# Tuning a minibinder against a TRM112-like protein

The target is a TRM112-like multifunctional methyltransferase subunit from Pelagomonadales. Its binding site combines helical surfaces near the N-terminus with neighboring loops and the C-terminal tail.

Target sequence: MRLLTLNTLKCTRKDVTDGRLRLVATKVEVRQNSEFDAEFLEHVLPTLEWPSLVASASTVGVTLPPALDDALRGDEAFLRALQHVLFDVHVIEGQLVCEESGQTFPIEEGRPNMMLDEGLL

Starting binder, 91 residues: QKLERELLKEFLRNMKYINSHGDKDNRKFLRAFMTLVFDILTDSDLTKEEKIKEISKLRKWVEKKFKKNKKEVAIFMKEIRNIMDYLEKLQ

Structure prediction before any mutation:
Amino acid sequence: MRLLTLNTLKCTRKDVTDGRLRLVATKVEVRQNSEFDAEFLEHVLPTLEWPSLVASASTVGVTLPPALDDALRGDEAFLRALQHVLFDVHVIEGQLVCEESGQTFPIEEGRPNMMLDEGLL
Amino acid sequence: QKLERELLKEFLRNMKYINSHGDKDNRKFLRAFMTLVFDILTDSDLTKEEKIKEISKLRKWVEKKFKKNKKEVAIFMKEIRNIMDYLEKLQ
């Protein structure tokens, strides 16, 4: 599971409002998956839930700026760190924890299982 | 790589549409579904056949959630068809 995947996921319980997920990573791999493309990363950046990405990046040992400012858009070192944390870092084993409900979702073989019993969906 | 970037741009457009036009009670489920579909489609370690198999598992998940609500099932089934058509164009 890439951290971009986590940043767009929500808890699927019908009884939660926000559905924010916290990462617990027990196995992490770093893979080189893509060429650097600053224009593409600048397109992705405004779609990210930034505080959530800072937290998940910290969980896997990557430090990101706690706030975005306009100077970062032209900063190649920042954009390379962003690409690395979004696409190169893979969580192979762990779990996602819904902050609101405490519901857990396992990560197995690099895939989150978001399935719940029918009554909880 | 260039193809993966086009997929991501299309995915982000779909997420904006869902947030603006999706049913409030089902936005989180639809968001999770589309996110998992995107993750499968952009996995370079999967063959086309493996991607189809994984997407078929997600289709069963949608059918299980909404089997009593035919309108919502039809919305998700339309999105699955669009994704499968997109897979054919990429190959």
């Amino acid at each position: 599971m890439r951290l971009l995947t986590l940043n767009t996921l929500k808890c699927t319980r019908k009884d939660v409002t926000d559905g924010r997920l916290r990462l617990v990573a027990t196995k992490v791999e770093v893979r080189q998956n893509s060429e650097f493309d600053a224009e593409f990363l600048e397109h992705v950046l405004p779609t990210l839930e930034w505080p959530s990405l800072v937290a998940s990046a910290s969980t896997v040992g990557v430090t990101l700026p706690p706030a975005l400012d306009d100077a970062l858009r032209g900063d190649e070192a920042f954009l390379r760190a962003l690409q690395h944390v979004l696409f190169d870092v893979h969580v192979i084993e762990g779990q996602l924890v819904c902050e609101e409900s405490g519901q857990t979702f396992p990560i197995e073989e690099g895939r989150p299982n978001m399935m719940l019993d029918e009554g909880l969906l | 790589q260039k193809l993966e970037r086009e997929l991501l741009k299309e995915f982000l457009r779909n997420m904006k549409y869902i947030n603006s036009h999706g049913d409030k009670d089902n936005r989180k489920f639809l968001r999770a579904f589309m996110t998992l579909v995107f993750d499968i489609l952009t996995d370079s370690d999967l063959t086309k056949e493996e991607k189809i198999k994984e997407i078929s598992k997600l289709r069963k998940w949608v059918e299980k959630k909404f089997k009593k609500n035919k309108k919502e099932v039809a919305i998700f089934m339309k999105e699955i068809r669009n994704i499968m058509d997109y897979l054919e164009k990429l190959q």

Every structure and outcome here comes from computation, with nothing measured at the bench. Each mutant is built on the incumbent, the best design so far, and compared with it. Residues belong to the binder unless marked as the target's.

## 1. Does R5K+D39A compromise recognition of the target?

Result: Yes, predicted recognition suffers.

In helix 1, K5 keeps arginine's salt bridge to target D37. In helix 2, A39 touches target M1 but gives up salt bridges to target R2 and R111 and a hydrogen bond to target T5. That looks the likelier cost, though neither mutation is isolated.

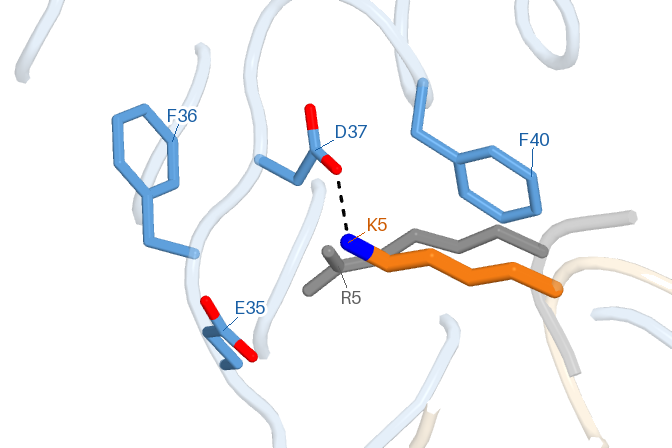
R5K beside target D37 and F40, with the old side chain gray, the new one orange and target residues blue. The close-ups each come from a single predicted structure, whose polar contacts are dashed; the text counts only contacts that most of the models share.

## 2. Would E54R hurt the binder's grip?

Result: Yes, it is expected to weaken binding.

E54, in helix 3, only grazes target R111. Arginine puts a positive charge beside that positive residue, and D39 loses its bridge to it, suggesting repulsion.

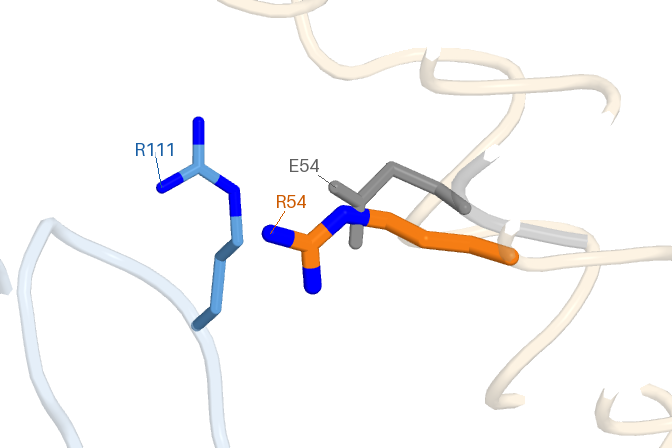
E54R beside target R111.

## 3. What's the effect of R5Y+D45W on binding?

Result: Neutral, as modelled.

Y5 still rests against target F40 but loses the bridge to target D37. In a loop, W45 replaces a bridge to target R31 with packing. Aromatic surface may offset the lost charge pairs, and the starting design stays.

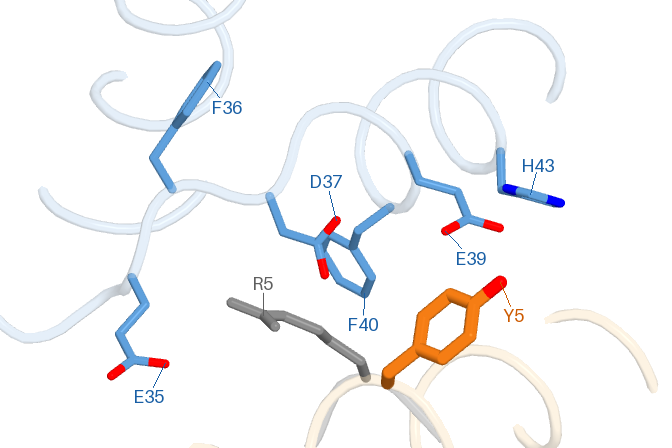
R5Y near target D37 and F40.

## 4. How does F38M+D43L stack up against the incumbent?

Result: Behind it in predicted binding.

Position 38 makes little contact either way. L43 lies against target R111 but cannot pair with its charge as aspartate does. D39 and D45 also lose bridges, so a weakened charge network may be responsible.

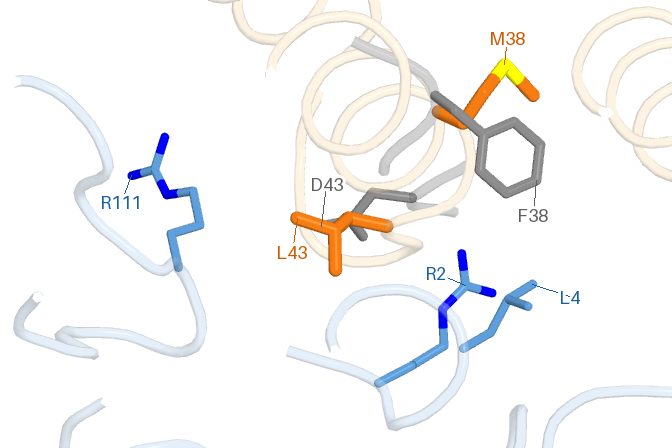
D43L and F38M with target R2, L4 and R111.

## 5. Does L12E compromise recognition?

Result: Yes, computed recognition is poorer.

L12, in helix 1, nestles against target V44 and T47, while glutamate leaves both for target H43. A charged group probably suits this methyl-rich patch less well than leucine does.

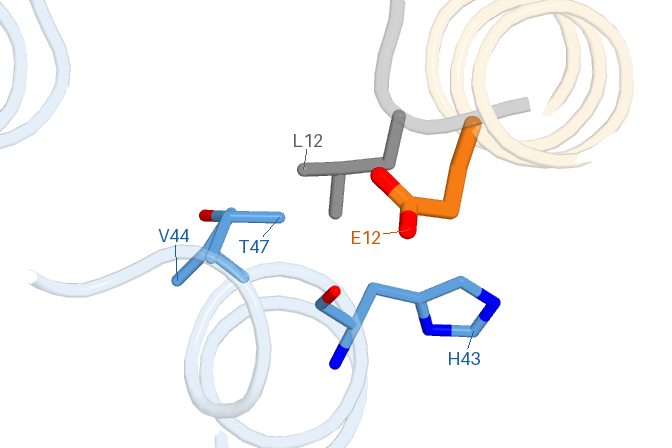
L12E among target H43, V44 and T47.

## 6. Would D43E+E54L hurt the grip?

Result: Yes, weaker binding is predicted.

The longer E43 bridges to target R31 instead of target R111, and L54 finds no lasting contact. D39 loses both its bridges too. Keeping a charge does not guarantee keeping its partner.

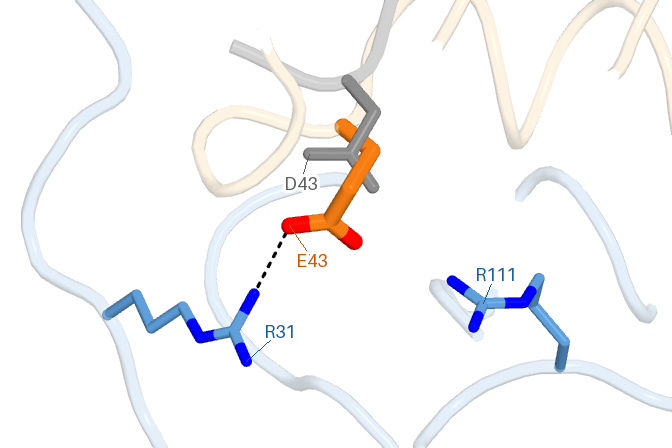
D43E with target R31 and R111.

## 7. What does L8V+D39Q do to binding?

Result: Neutral, by prediction.

The smaller V8 keeps target F40 and F87 but loses target L4 and V44. Q39 trades aspartate's contacts for a hydrogen bond to the backbone of target G110, so the D39 bridges appear replaceable. Neither mutation is kept.

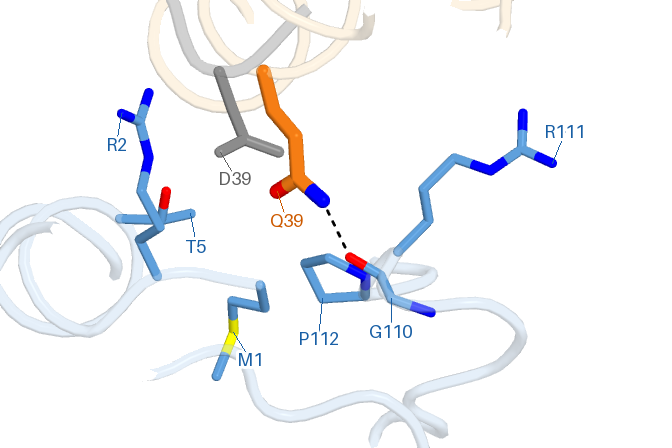
D39Q near target R2, T5, G110 and R111.

## 8. How does Q1R+T35Q compare with the incumbent?

Result: Behind it in modelled binding.

At the binder's tip, R1 loses hydrogen bonds to the backbone of target N33 and E35. In helix 2, Q35 still bonds to target T8 but no longer packs against target T5 and L9. Either loss could matter.

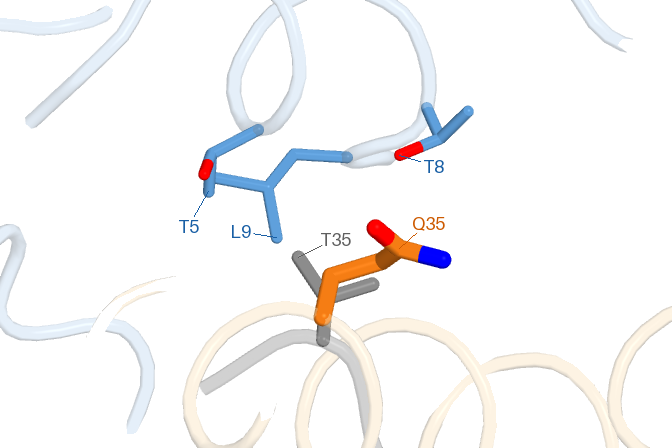
T35Q beside target T5, T8 and L9.

## 9. Does K28H compromise recognition?

Result: No, predicted recognition improves, and this mutant becomes the incumbent.

K28, in helix 2, touches target K10 and V16 and bonds to the latter's backbone. Histidine drops that bond but extends the packing to target T17 and D18. A compact, mostly neutral ring may suit a loop that already carries several positive charges.

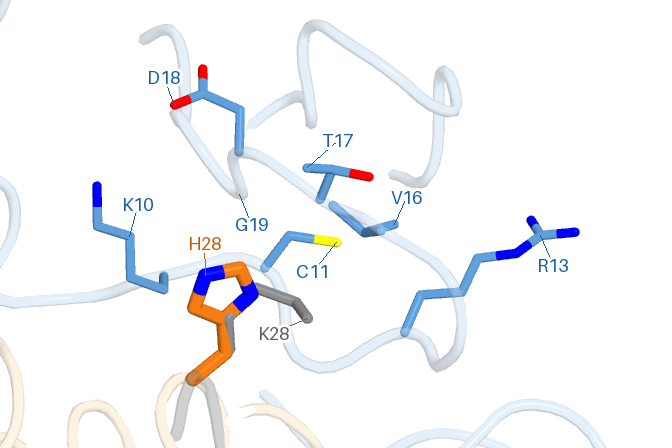
K28H with target K10, V16, T17 and D18.

## 10. Would H28R+D39G hurt the grip?

Result: Yes, binding is expected to weaken.

R28 returns to lysine's contact pattern, giving up target T17 and D18. G39 has no side chain to bridge to target R2 and R111, and glycine can loosen a helix. Both mutations may contribute.

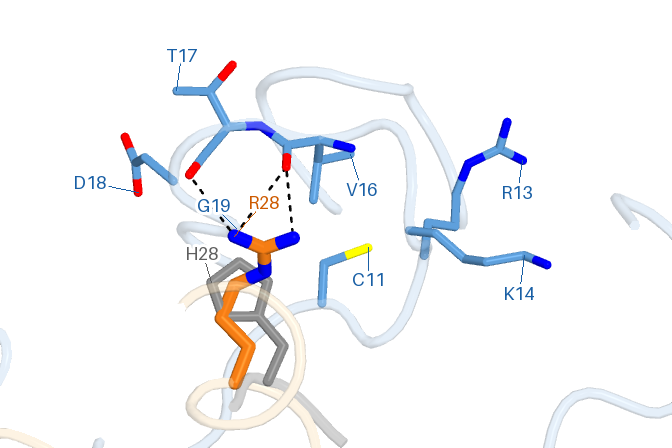
H28R near target V16, T17 and D18.

## 11. What's the effect of F29I+E54R?

Result: Positive for predicted binding, so both mutations carry forward.

F29 only brushes target T12, whereas I29 packs against target T12 and K14, and neighboring H28 gains a bond to the backbone of target R13. R54 replaces the incumbent's salt bridge to target R111 with a like-charge encounter. Since E54R alone sets the starting design back, F29I is the plausible helper, but it is not tested alone.

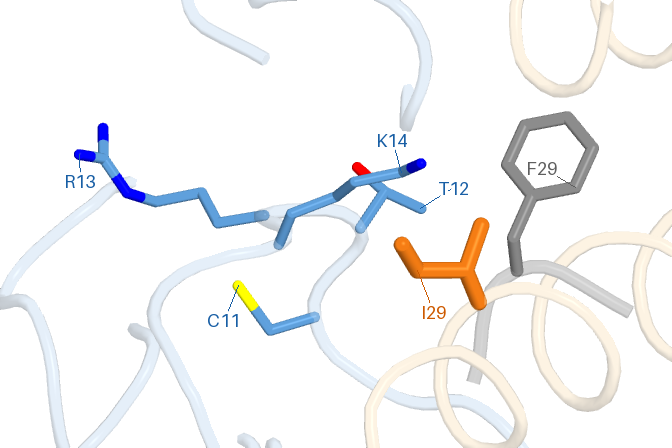
F29I beside target T12, R13 and K14.

## 12. How does A32T stack up against the incumbent?

Result: Roughly level in computed binding, and it is not kept.

A32, in helix 2, scarcely reaches the target. Threonine meets target L9, T12 and M114 and bonds to the backbone of target K10. The contacts do not explain why this brings no gain.

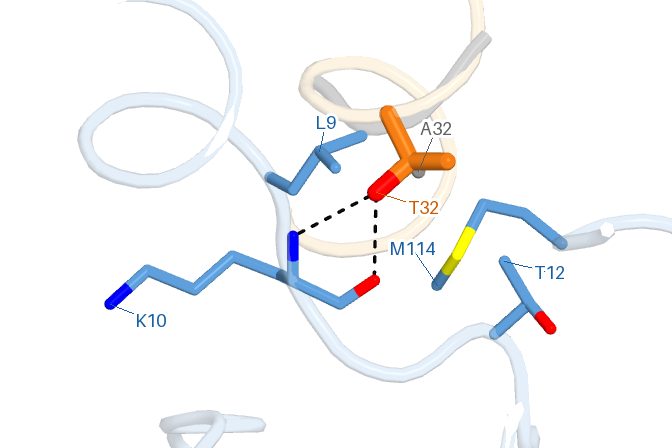
A32T among target L9, K10, T12 and M114.

## 13. Does D25N+H28F compromise recognition?

Result: Yes, modelled recognition declines.

Loop position 25 stays at the fringe of the interface. F28 spreads across target T17, D18 and G19 but cannot make histidine's bond to the backbone of target R13. Broader packing may not make up for that polar contact.

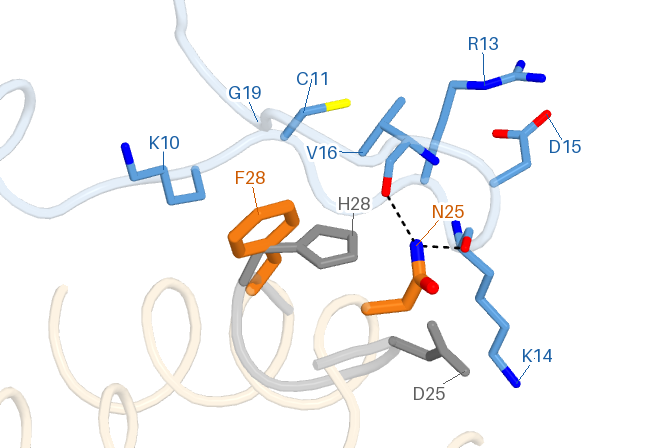
H28F and D25N near target R13, K14, D15 and V16.

## 14. Would H28Y hurt the grip?

Result: Yes, predicted binding is far weaker.

Y28 keeps only target K10, losing target V16 and the bond to target R13. This single mutation suggests that histidine's size and hydrogen bonding matter more than simply having a ring.

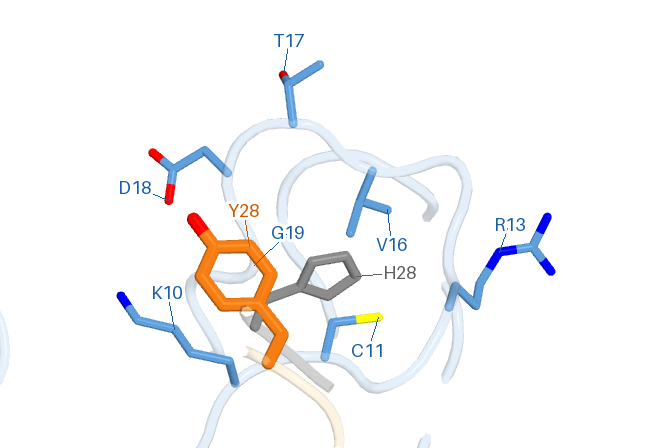
H28Y with target K10, R13 and V16.

## 15. How does H28R+W61K affect binding?

Result: Negative, and by a large predicted margin.

R28 bonds to the backbone of target C11, R13 and V16. In helix 3, however, K61 abandons tryptophan's packing against target T12, M115 and E118. Losing that broad surface may dominate, though the two effects are not separated.

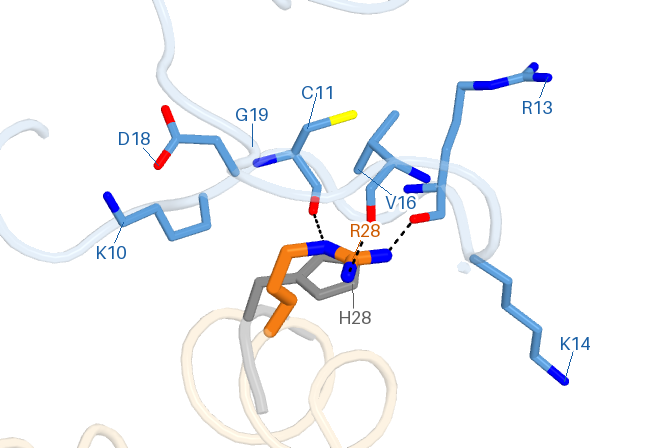
H28R beside target C11, R13 and V16.

## 16. How does R5K+W61N compare with the incumbent?

Result: Far behind it in predicted binding.

K5 keeps target D37 and F40 but loses a bridge to target E35. N61 touches only target L120. With another steep drop accompanying its removal, the tryptophan looks important.

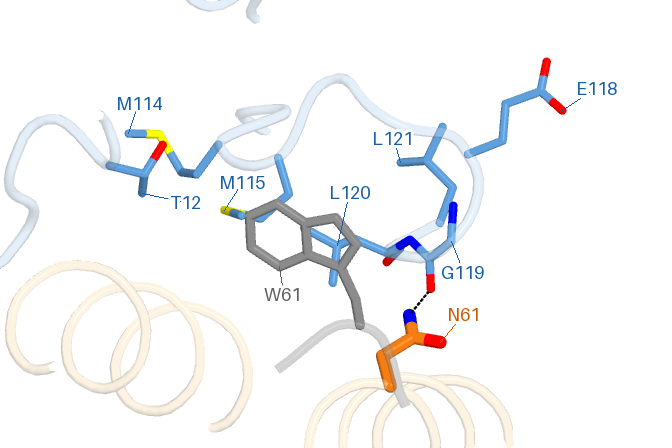
W61N near target T12, M115, E118 and L120.

## 17. Does R5K+T35G compromise recognition?

Result: No, recognition is predicted to improve, and both mutations are kept.

K5 again holds target D37 and F40. G35 surrenders threonine's packing and its hydrogen bonds to target T8, and the binder shifts position. K9 now bridges to target E39 and touches target H43, although E6 also nears that acidic residue. Removing a side chain may let the helices resettle, but neither mutation is isolated.

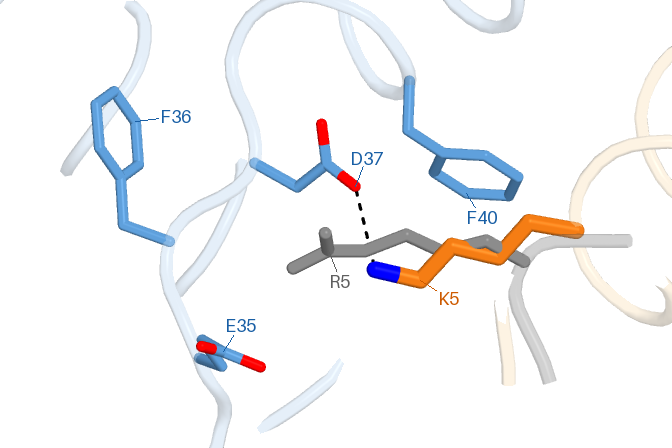
R5K with target E35, D37 and F40.

## The best design

The overall best carries R5K+K28H+F29I+T35G+E54R. It is predicted to bind far better than the start, with a confidently modelled interface.

Final sequence: QKLEKELLKEFLRNMKYINSHGDKDNRHILRAFMGLVFDILTDSDLTKEEKIKRISKLRKWVEKKFKKNKKEVAIFMKEIRNIMDYLEKLQ

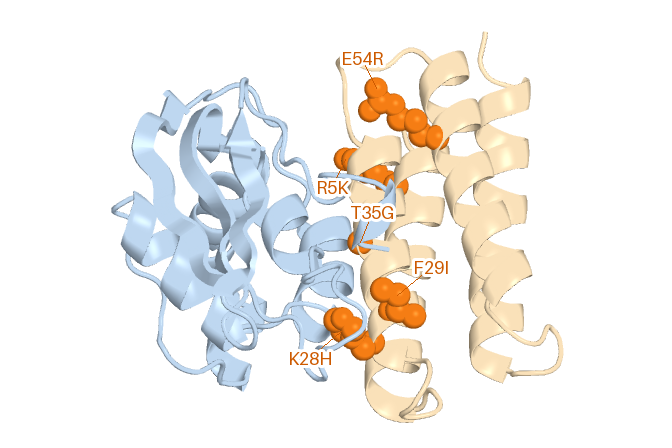
The final complex, with the target pale blue, the binder pale orange and side chains that differ from the start as orange spheres.

## What this target wants

Along the target loop from K10 to V16, the predictions favor histidine at binder position 28, the only mutation that helps in isolation. Isoleucine fits beside it at 29. They also favor leucine at 12, against target V44 and T47, and apparently tryptophan at 61, against the target's tail.

Complementary charges surround this packing: K5 and K9 meet target D37 and E39, while D43 and D45 meet target R111. Position 39 seems to prefer a polar side chain, with glutamine tolerated in one pairing. Glycine at 35 and arginine at 54 are favored only as parts of double mutants.

The predictions argue against glutamate at 12 and tyrosine at 28. Less directly, double mutants warn against other bulky residues at 28, alanine or glycine at 39, replacing D43, and trading W61 for lysine or asparagine.